The target was the cytotoxic translational repressor of a toxin-antitoxin stability system from Desulfitobacteriaceae, possibly a single domain of it.

Target sequence: MNIVITTRAKKDLEKLDKATRNRVYLALEHFVAGQRVDIKKLRGSENYRIRVGECRVIIDISKQTVTVYTFRVLHSKEAYDK

Starting antibody Fv, numbered sequentially along each chain: VH: QVQLQESGAEVMKPGASVKISCKATGYTDNGYVMEWMKQRPGGGLEYIGEIHVSLGGTYYNEKFKGKATFTADTSSNTAYMQLSSLTSEDSAVYYCARNDLRGEYWGQGTTLTVSS VL: DIELTQSPATLSVTPGDSVSLSCRASQSVGKQPHWYQQKSHEPPRLLIKYVNQLESGIPSRFSGSGSGTDFTLSINSVETEDFGMYFCGQDGNGSFTFGGGTKLEIK

The two are predicted to dock like this:
Amino acid sequence: MNIVITTRAKKDLEKLDKATRNRVYLALEHFVAGQRVDIKKLRGSENYRIRVGECRVIIDISKQTVTVYTFRVLHSKEAYDK
Amino acid sequence: QVQLQESGAEVMKPGASVKISCKATGYTDNGYVMEWMKQRPGGGLEYIGEIHVSLGGTYYNEKFKGKATFTADTSSNTAYMQLSSLTSEDSAVYYCARNDLRGEYWGQGTTLTVSS
Amino acid sequence: DIELTQSPATLSVTPGDSVSLSCRASQSVGKQPHWYQQKSHEPPRLLIKYVNQLESGIPSRFSGSGSGTDFTLSINSVETEDFGMYFCGQDGNGSFTFGGGTKLEIK
């Protein structure tokens, strides 16, 4: 399984602190290896999100390629939602 | 056991570019984060940034944006850092390092001297 | 970014002395910092992570303590192999940053 990180996702990654970046990398490594991750399909979209603490990794899964579109950090108000 | 081998010392002219390599051996996992540090004469350490060698994600410390560029070749298990538009301020020892759940590993360092 | 200030800059001791090295953060860093040793012509080596967690293979004469903004690396009964540079570093808040170092040298 191939992973492509978009220009948008690279910029978002740069905004995360190092501890959060490391956790995101680990979650993506697990996903590529077929291991369990907190993944859900986004409502009204063909995209998925992988949850990593306060961060959501928004991805598209095509036949052979996973495209990482963006990393979204939940602010305090959103952190209380399920 | 993981070992990191960096490319040899470089002497460069101002304005040139250099590419430092860091080859990992003894590793059985498919992905890891390679970190890069700069150590100036006098001992000060600075974090340049990192690359995830298989995922391709990068982070650059703001101070090094436009100066450093990271790439990786998963088939040879080698990470690279290119430094562009060299000046005397770039003269330093450069380390690659891995710090993950499997342990901490450092390369031996690459000494870069930029002189006219 | 968080600034880490180490003191003293140089510490001259005789083998067998016990010493303490200071690292002060510009703001609270929680369960940071980490401590590194660097001997002449070698890369840094991690000694202690997360304030007080001794890394595997590091002698028990090394210990860490502190909270808030003030942190200490202690070496009980310095051995000749302990001379070199010591750095504190933090990677939990903002960018990865290091202190300026303390040189431990023979008196």

All complexes were modeled, and the binding outcomes drawn from them are predictions rather than measurements.

## Round 1

With heavy-chain Y32->W, E50->N and G56->T and light-chain F96->R installed, the starting template became a far inferior predicted binder. No reliable pose emerged. Heavy-chain E50 had formed a salt bridge with target R21, and light-chain F96 had rested against target K18. Removing an acid and adding a base near these positive residues plausibly hurt.

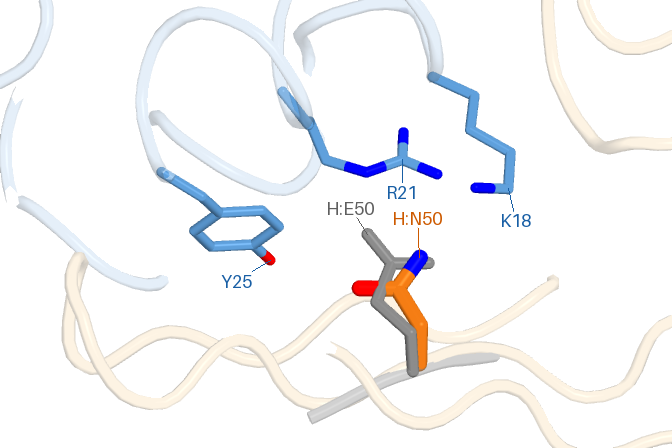
Heavy-chain E50->N is overlaid on the template's pose near target K18, R21 and Y25, with the old side chain gray, the new orange and target residues blue. Throughout, dashed lines are the polar contacts of just the one model drawn; the text counts only contacts that most of the models share.

## Round 2

When heavy-chain G31->Y, Y32->F, T58->L and L101->I were introduced, predicted binding held steady. The tyrosine packed against target E29 and V32, but heavy-chain L55 lost target L28, perhaps offsetting the gain. The template stayed.

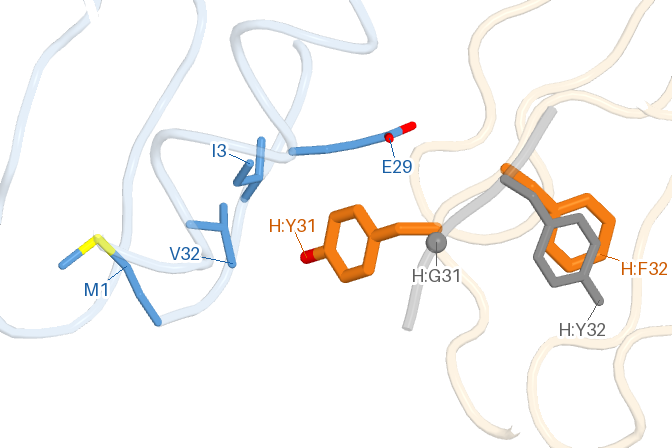
Heavy-chain G31->Y and Y32->F are shown with target M1, I3, E29 and V32.

## Round 3

As for light-chain G94->S, the design was predicted to bind worse. The glycine had only grazed target D17 and K18, and the variant's placement was uncertain, so contacts offered no explanation.

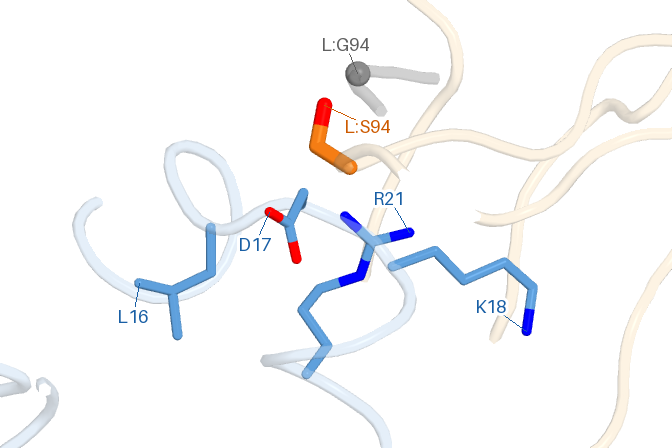
Light-chain G94->S is overlaid on the template's pose near target L16, D17, K18 and R21.

## Round 4

With heavy-chain Y32->W, L55->A and G57->L and light-chain D91->N, the predicted binder was far inferior. It had no dependable pose. Alanine shortened a side chain that had covered target I3, Y25 and L28, while asparagine removed a negative charge beside target K18. Either could have contributed.

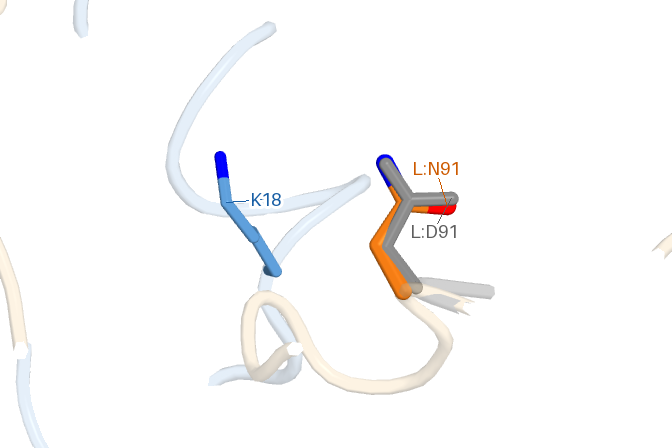
Light-chain D91->N is overlaid on the template's pose beside target K18.

## Round 5

When heavy-chain V33->G and G57->R and light-chain G92->I were introduced, predicted binding declined sharply. The pose was unresolved. Glycine removed the side chain lying against target Y25, and arginine brought charge toward target I5 and L13, probably a poor match for those hydrophobic residues.

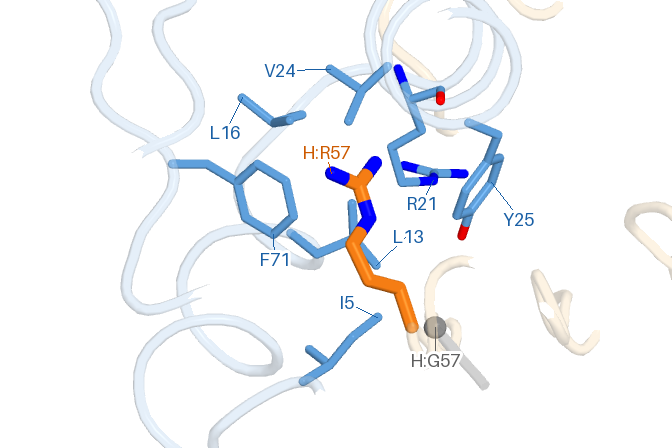
Heavy-chain G57->R is overlaid on the template's pose near target I5, L13, R21 and Y25.

## Round 6

As for light-chain F96->L, the design was predicted to bind better. Leucine touched target K18 more lightly than phenylalanine had, and K18 gained a salt bridge with heavy-chain E50 and a backbone hydrogen bond with light-chain G94. The smaller residue may have let the lysine settle among polar partners. Although heavy-chain K65 lost its salt bridge to target E14, this became the template.

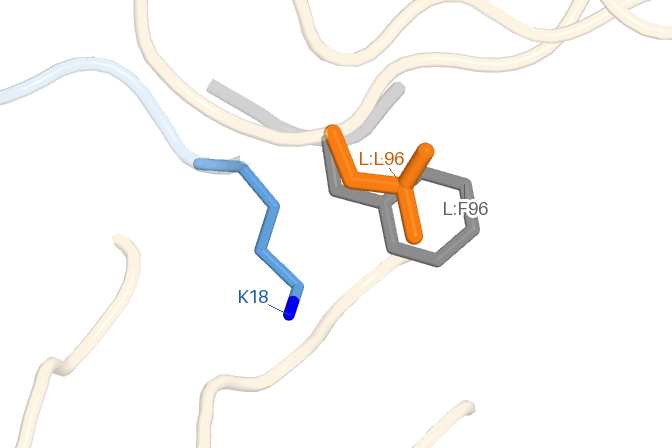
Light-chain F96->L is shown beside target K18.

## Round 7

With heavy-chain N30->T, G31->S and R102->V, the predicted binder was far inferior. No trustworthy pose remained. R102 had packed against target L26 and paired with target E29, and valine offered neither its reach nor its charge.

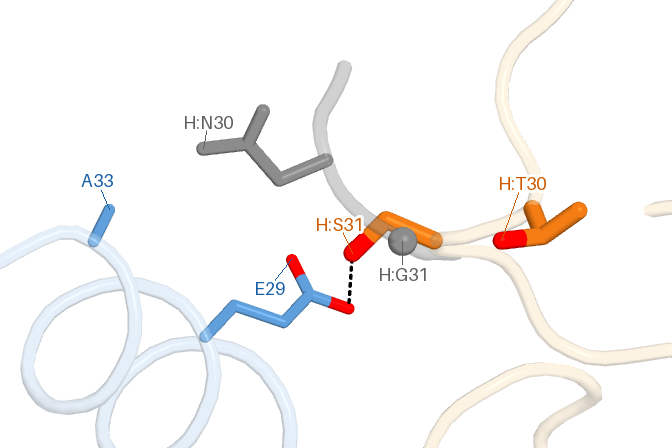
Heavy-chain G31->S and N30->T are shown with target E29 and A33.

## Round 8

When heavy-chain N30->T was introduced alone, predicted binding declined. N30 had held no consistent target contact and the new pose was uncertain, leaving the loss unexplained. The drop was smaller than in round 7, suggesting that the other mutations there had added harm.

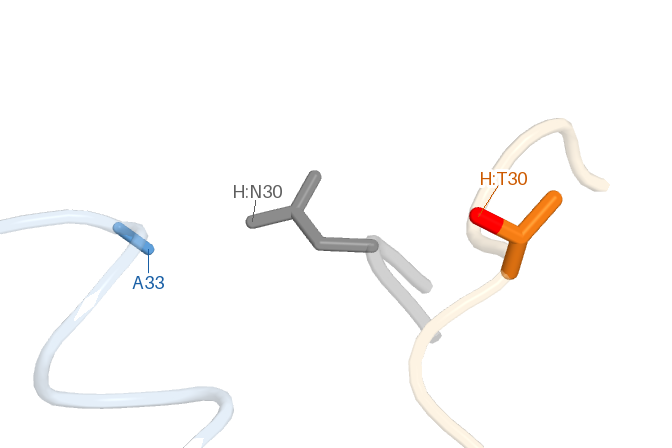
Heavy-chain N30->T is overlaid on the template's pose near target A33.

## Round 9

As for heavy-chain V53->I and G57->F with light-chain N93->G and G94->S, the design was predicted to bind better. Where glycine had only brushed target Y25, the phenylalanine covered a hydrophobic patch of target I3, I5, L13, Y25 and L28. Heavy-chain I53 made no consistent contact.

Light-chain G93 took over the backbone hydrogen bond to target K18, and S94 formed one involving the backbone with target R21. G94->S had hurt alone, so its effect apparently depended on its surroundings. All four mutations entered the template, with none individually credited.

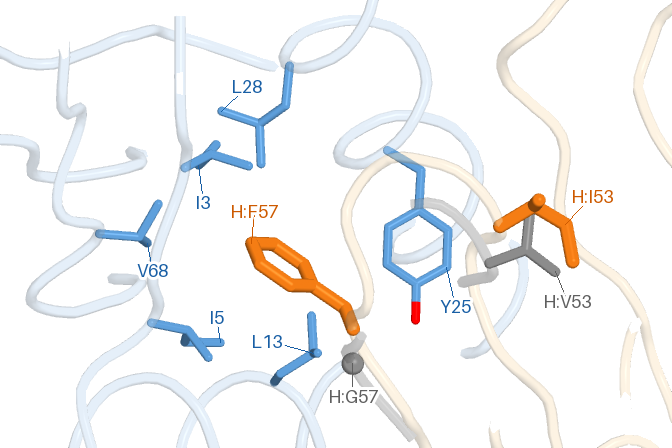
Heavy-chain G57->F and V53->I are shown with target I3, I5, L13, Y25, L28 and V68.

## Round 10

With heavy-chain G31->S, V33->F and H52->F, the predicted binder was inferior. The new rings both reached target L26, and serine hydrogen-bonded to target E29. However, position 52 lost its own bond to E29, heavy-chain E50 lost its bond to target Y25, and heavy-chain F57 left target L13 and L28. Added bulk may have displaced useful contacts.

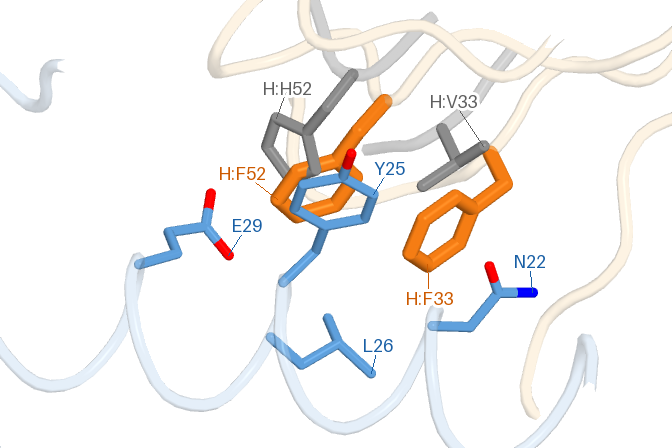
Heavy-chain H52->F and V33->F are shown with target N22, Y25, L26 and E29.

## Round 11

When heavy-chain G31->D and F57->W and light-chain D91->S were introduced, predicted binding held steady. Tryptophan occupied much the same patch, trading target L13 for V68. Serine preserved the packing against target K18 and the backbone bond to target A19, suggesting that neither needed an acid. The template stayed.

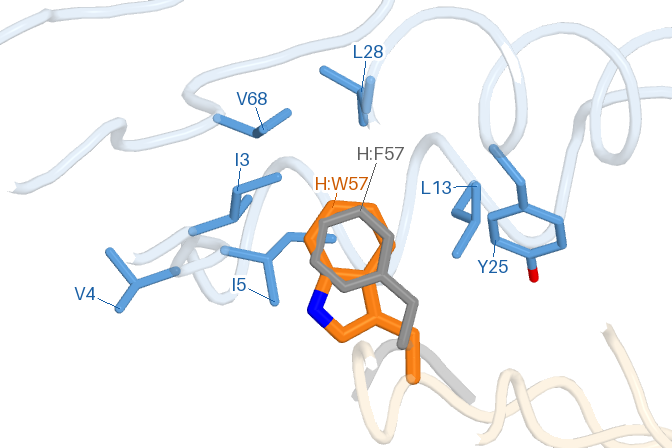
Heavy-chain F57->W is shown with target I3, I5, L13, Y25, L28 and V68.

## Round 12

As for heavy-chain H52->R, the design was predicted to bind far worse. Arginine stayed against target Y25 and replaced histidine's hydrogen bond and packing at target E29 with a salt bridge. Light-chain D91 lost its backbone bond to target A19. These changes hardly explained so large a drop, though a long, flexible cation may have fitted less well than a ring.

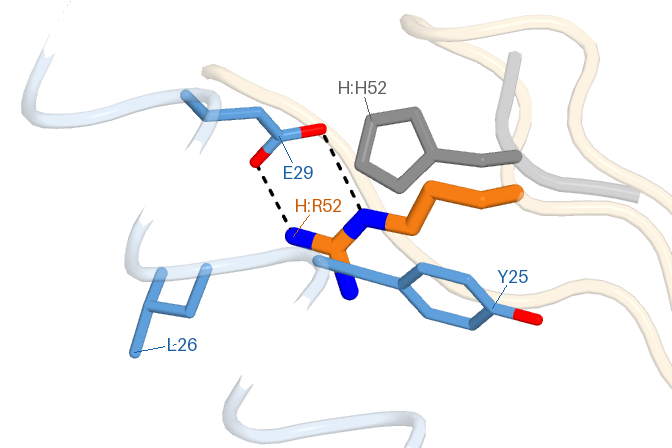
Heavy-chain H52->R is shown with target Y25, L26 and E29.

## Round 13

With heavy-chain V33->F and light-chain Q32->N, V51->A and S94->E, the predicted binder was far inferior. It could not be placed reliably. S94 had bonded to target R21, and glutamate may have been repelled by nearby target E14 and D17. V33->F had now appeared in two losing combinations, though never alone.

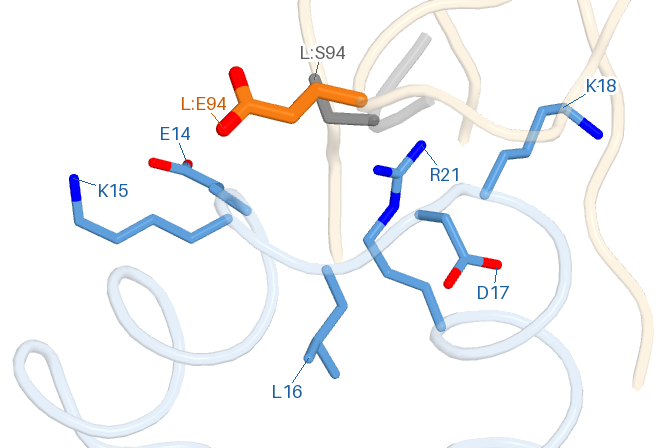
Light-chain S94->E is shown with target E14, D17, K18 and R21.

## Round 14

When heavy-chain H52->Y was introduced, predicted binding improved. The pose shifted: tyrosine left target E29, packed against target R21 and Y25, and hydrogen-bonded to target R21 and N22. A ring with a polar tip seemed to suit this mixed surface.

Heavy-chain S54 gained hydrogen bonds to target Y25 and E29, while heavy-chain F57 left target I3 and I5 and heavy-chain L55 picked up I5. This became the template.

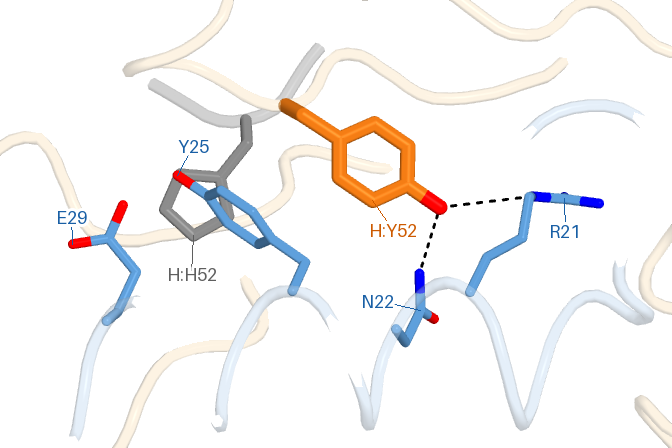
Heavy-chain H52->Y is shown with target R21, N22, Y25 and E29.

## Round 15

As for heavy-chain G31->R, Y32->E and S54->L with light-chain S95->Y, the design was predicted to bind far worse. Leucine added packing but gave up serine's side-chain hydrogen bonds to target Y25 and E29. Heavy-chain E32 and D29 both lay near target E29, probably causing repulsion, and heavy-chain Y47 lost its bond to target R21.

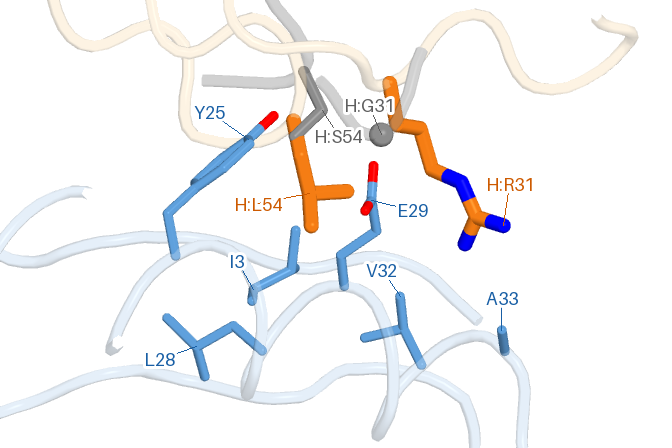
Heavy-chain S54->L and G31->R are shown with target I3, Y25, L28, E29 and V32.

## Round 16

With heavy-chain E50->L, S54->H, Y59->D and L101->D, the predicted binder was far inferior. No convincing pose was found. Leucine could not reproduce E50's salt bridges to target K18 and R21 or its hydrogen bond to target N22. The aspartates replaced side chains packed against target R21 and against target L26, E29 and H30, so several causes were plausible.

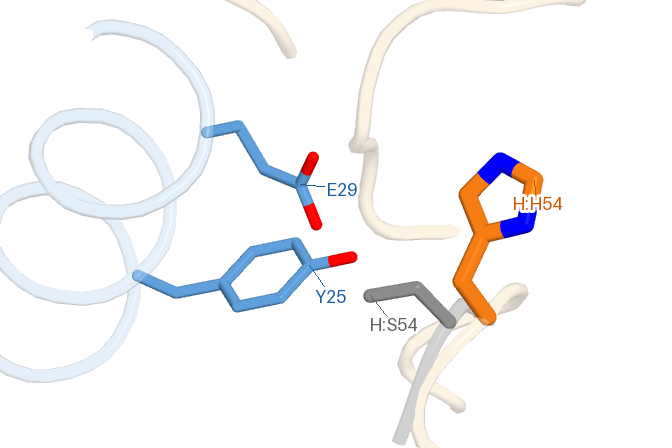
Heavy-chain S54->H is overlaid on the template's pose near target Y25 and E29.

## Round 17

When heavy-chain D29->F, N30->T and N99->G were introduced, predicted binding improved. T30 made a backbone hydrogen bond to target Y25, which asparagine had only grazed. Heavy-chain Y32, V33 and E35 gained packing against target L26, N22 and K18 respectively, while heavy-chain L101 lost its packing.

F29 and G99 made little or no contact, so they may have acted by reshaping the loops. N30->T had hurt in an earlier template, again suggesting dependence on context. All three were carried forward.

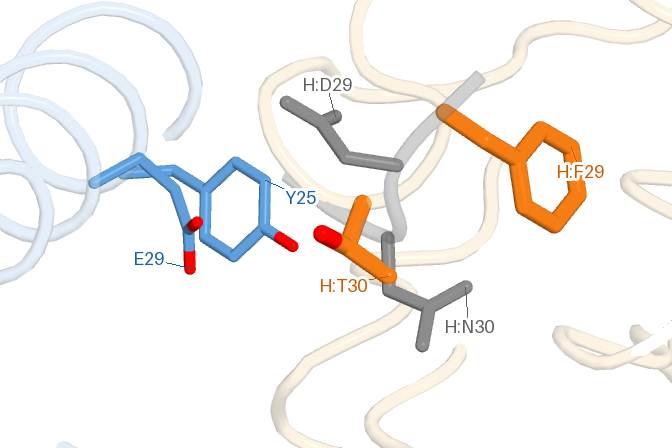
Heavy-chain N30->T and D29->F are shown with target Y25 and E29.

## Round 18

As for heavy-chain L55->T, the design was predicted to bind about as well as before. Threonine kept target I3 and I5 but lost target Y25. Heavy-chain E50 gained contacts with Y25, while heavy-chain T30, Y32 and V33 lost those acquired in round 17. The exchange appeared even, and the template stayed.

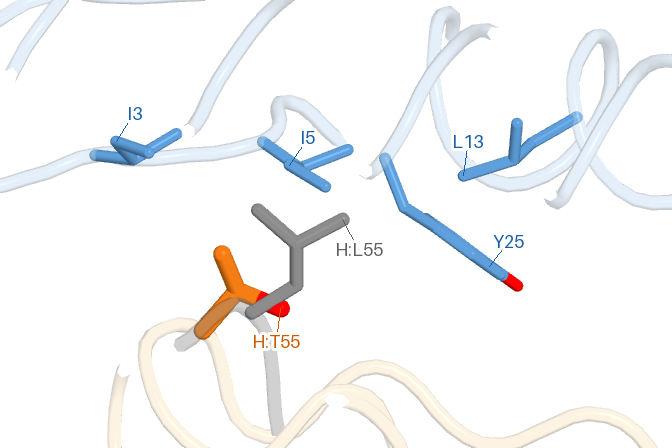
Heavy-chain L55->T is shown with target I3, I5, L13 and Y25.

## Final design and target preferences

The best design came from round 17 and was predicted to bind far better than the start, with a confidently modeled interface. It carried heavy-chain D29->F, N30->T, H52->Y, V53->I, G57->F and N99->G, and light-chain N93->G, G94->S and F96->L.

Final sequence: VH: QVQLQESGAEVMKPGASVKISCKATGYTFTGYVMEWMKQRPGGGLEYIGEIYISLGFTYYNEKFKGKATFTADTSSNTAYMQLSSLTSEDSAVYYCARGDLRGEYWGQGTTLTVSS VL: DIELTQSPATLSVTPGDSVSLSCRASQSVGKQPHWYQQKSHEPPRLLIKYVNQLESGIPSRFSGSGSGTDFTLSINSVETEDFGMYFCGQDGGSSLTFGGGTKLEIK

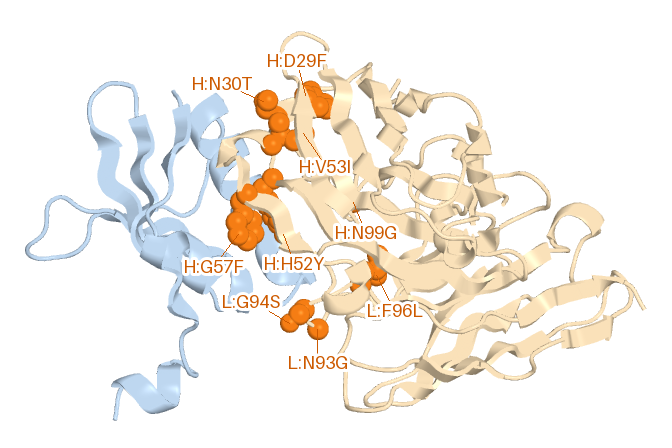
The final complex is shown with the target pale blue, the binder pale orange and side chains that differ from the start as orange spheres.

The predictions favored acids at heavy-chain 35 and 50 facing target K18, with E50 also pairing with target R21. They preferred leucine over phenylalanine at light-chain 96, beside K18, and the best design used light-chain 91, 93 and 94 for backbone hydrogen bonds to target A19, K18 and R21.

Around target N22, Y25 and E29, they favored tyrosine at heavy-chain 52 and, less certainly, valine at 33 and a small hydrogen-bonding residue at 54. Heavy-chain 55 accepted leucine or threonine against target I3 and I5. An aromatic suited heavy-chain 57, which finished against target K10, L13 and E14.

The clearest mutation to avoid was heavy-chain H52->R. On evidence from combined mutations only, the predictions also disfavored removing heavy-chain E50, enlarging heavy-chain V33 and placing an acid at heavy-chain 32, near target E29.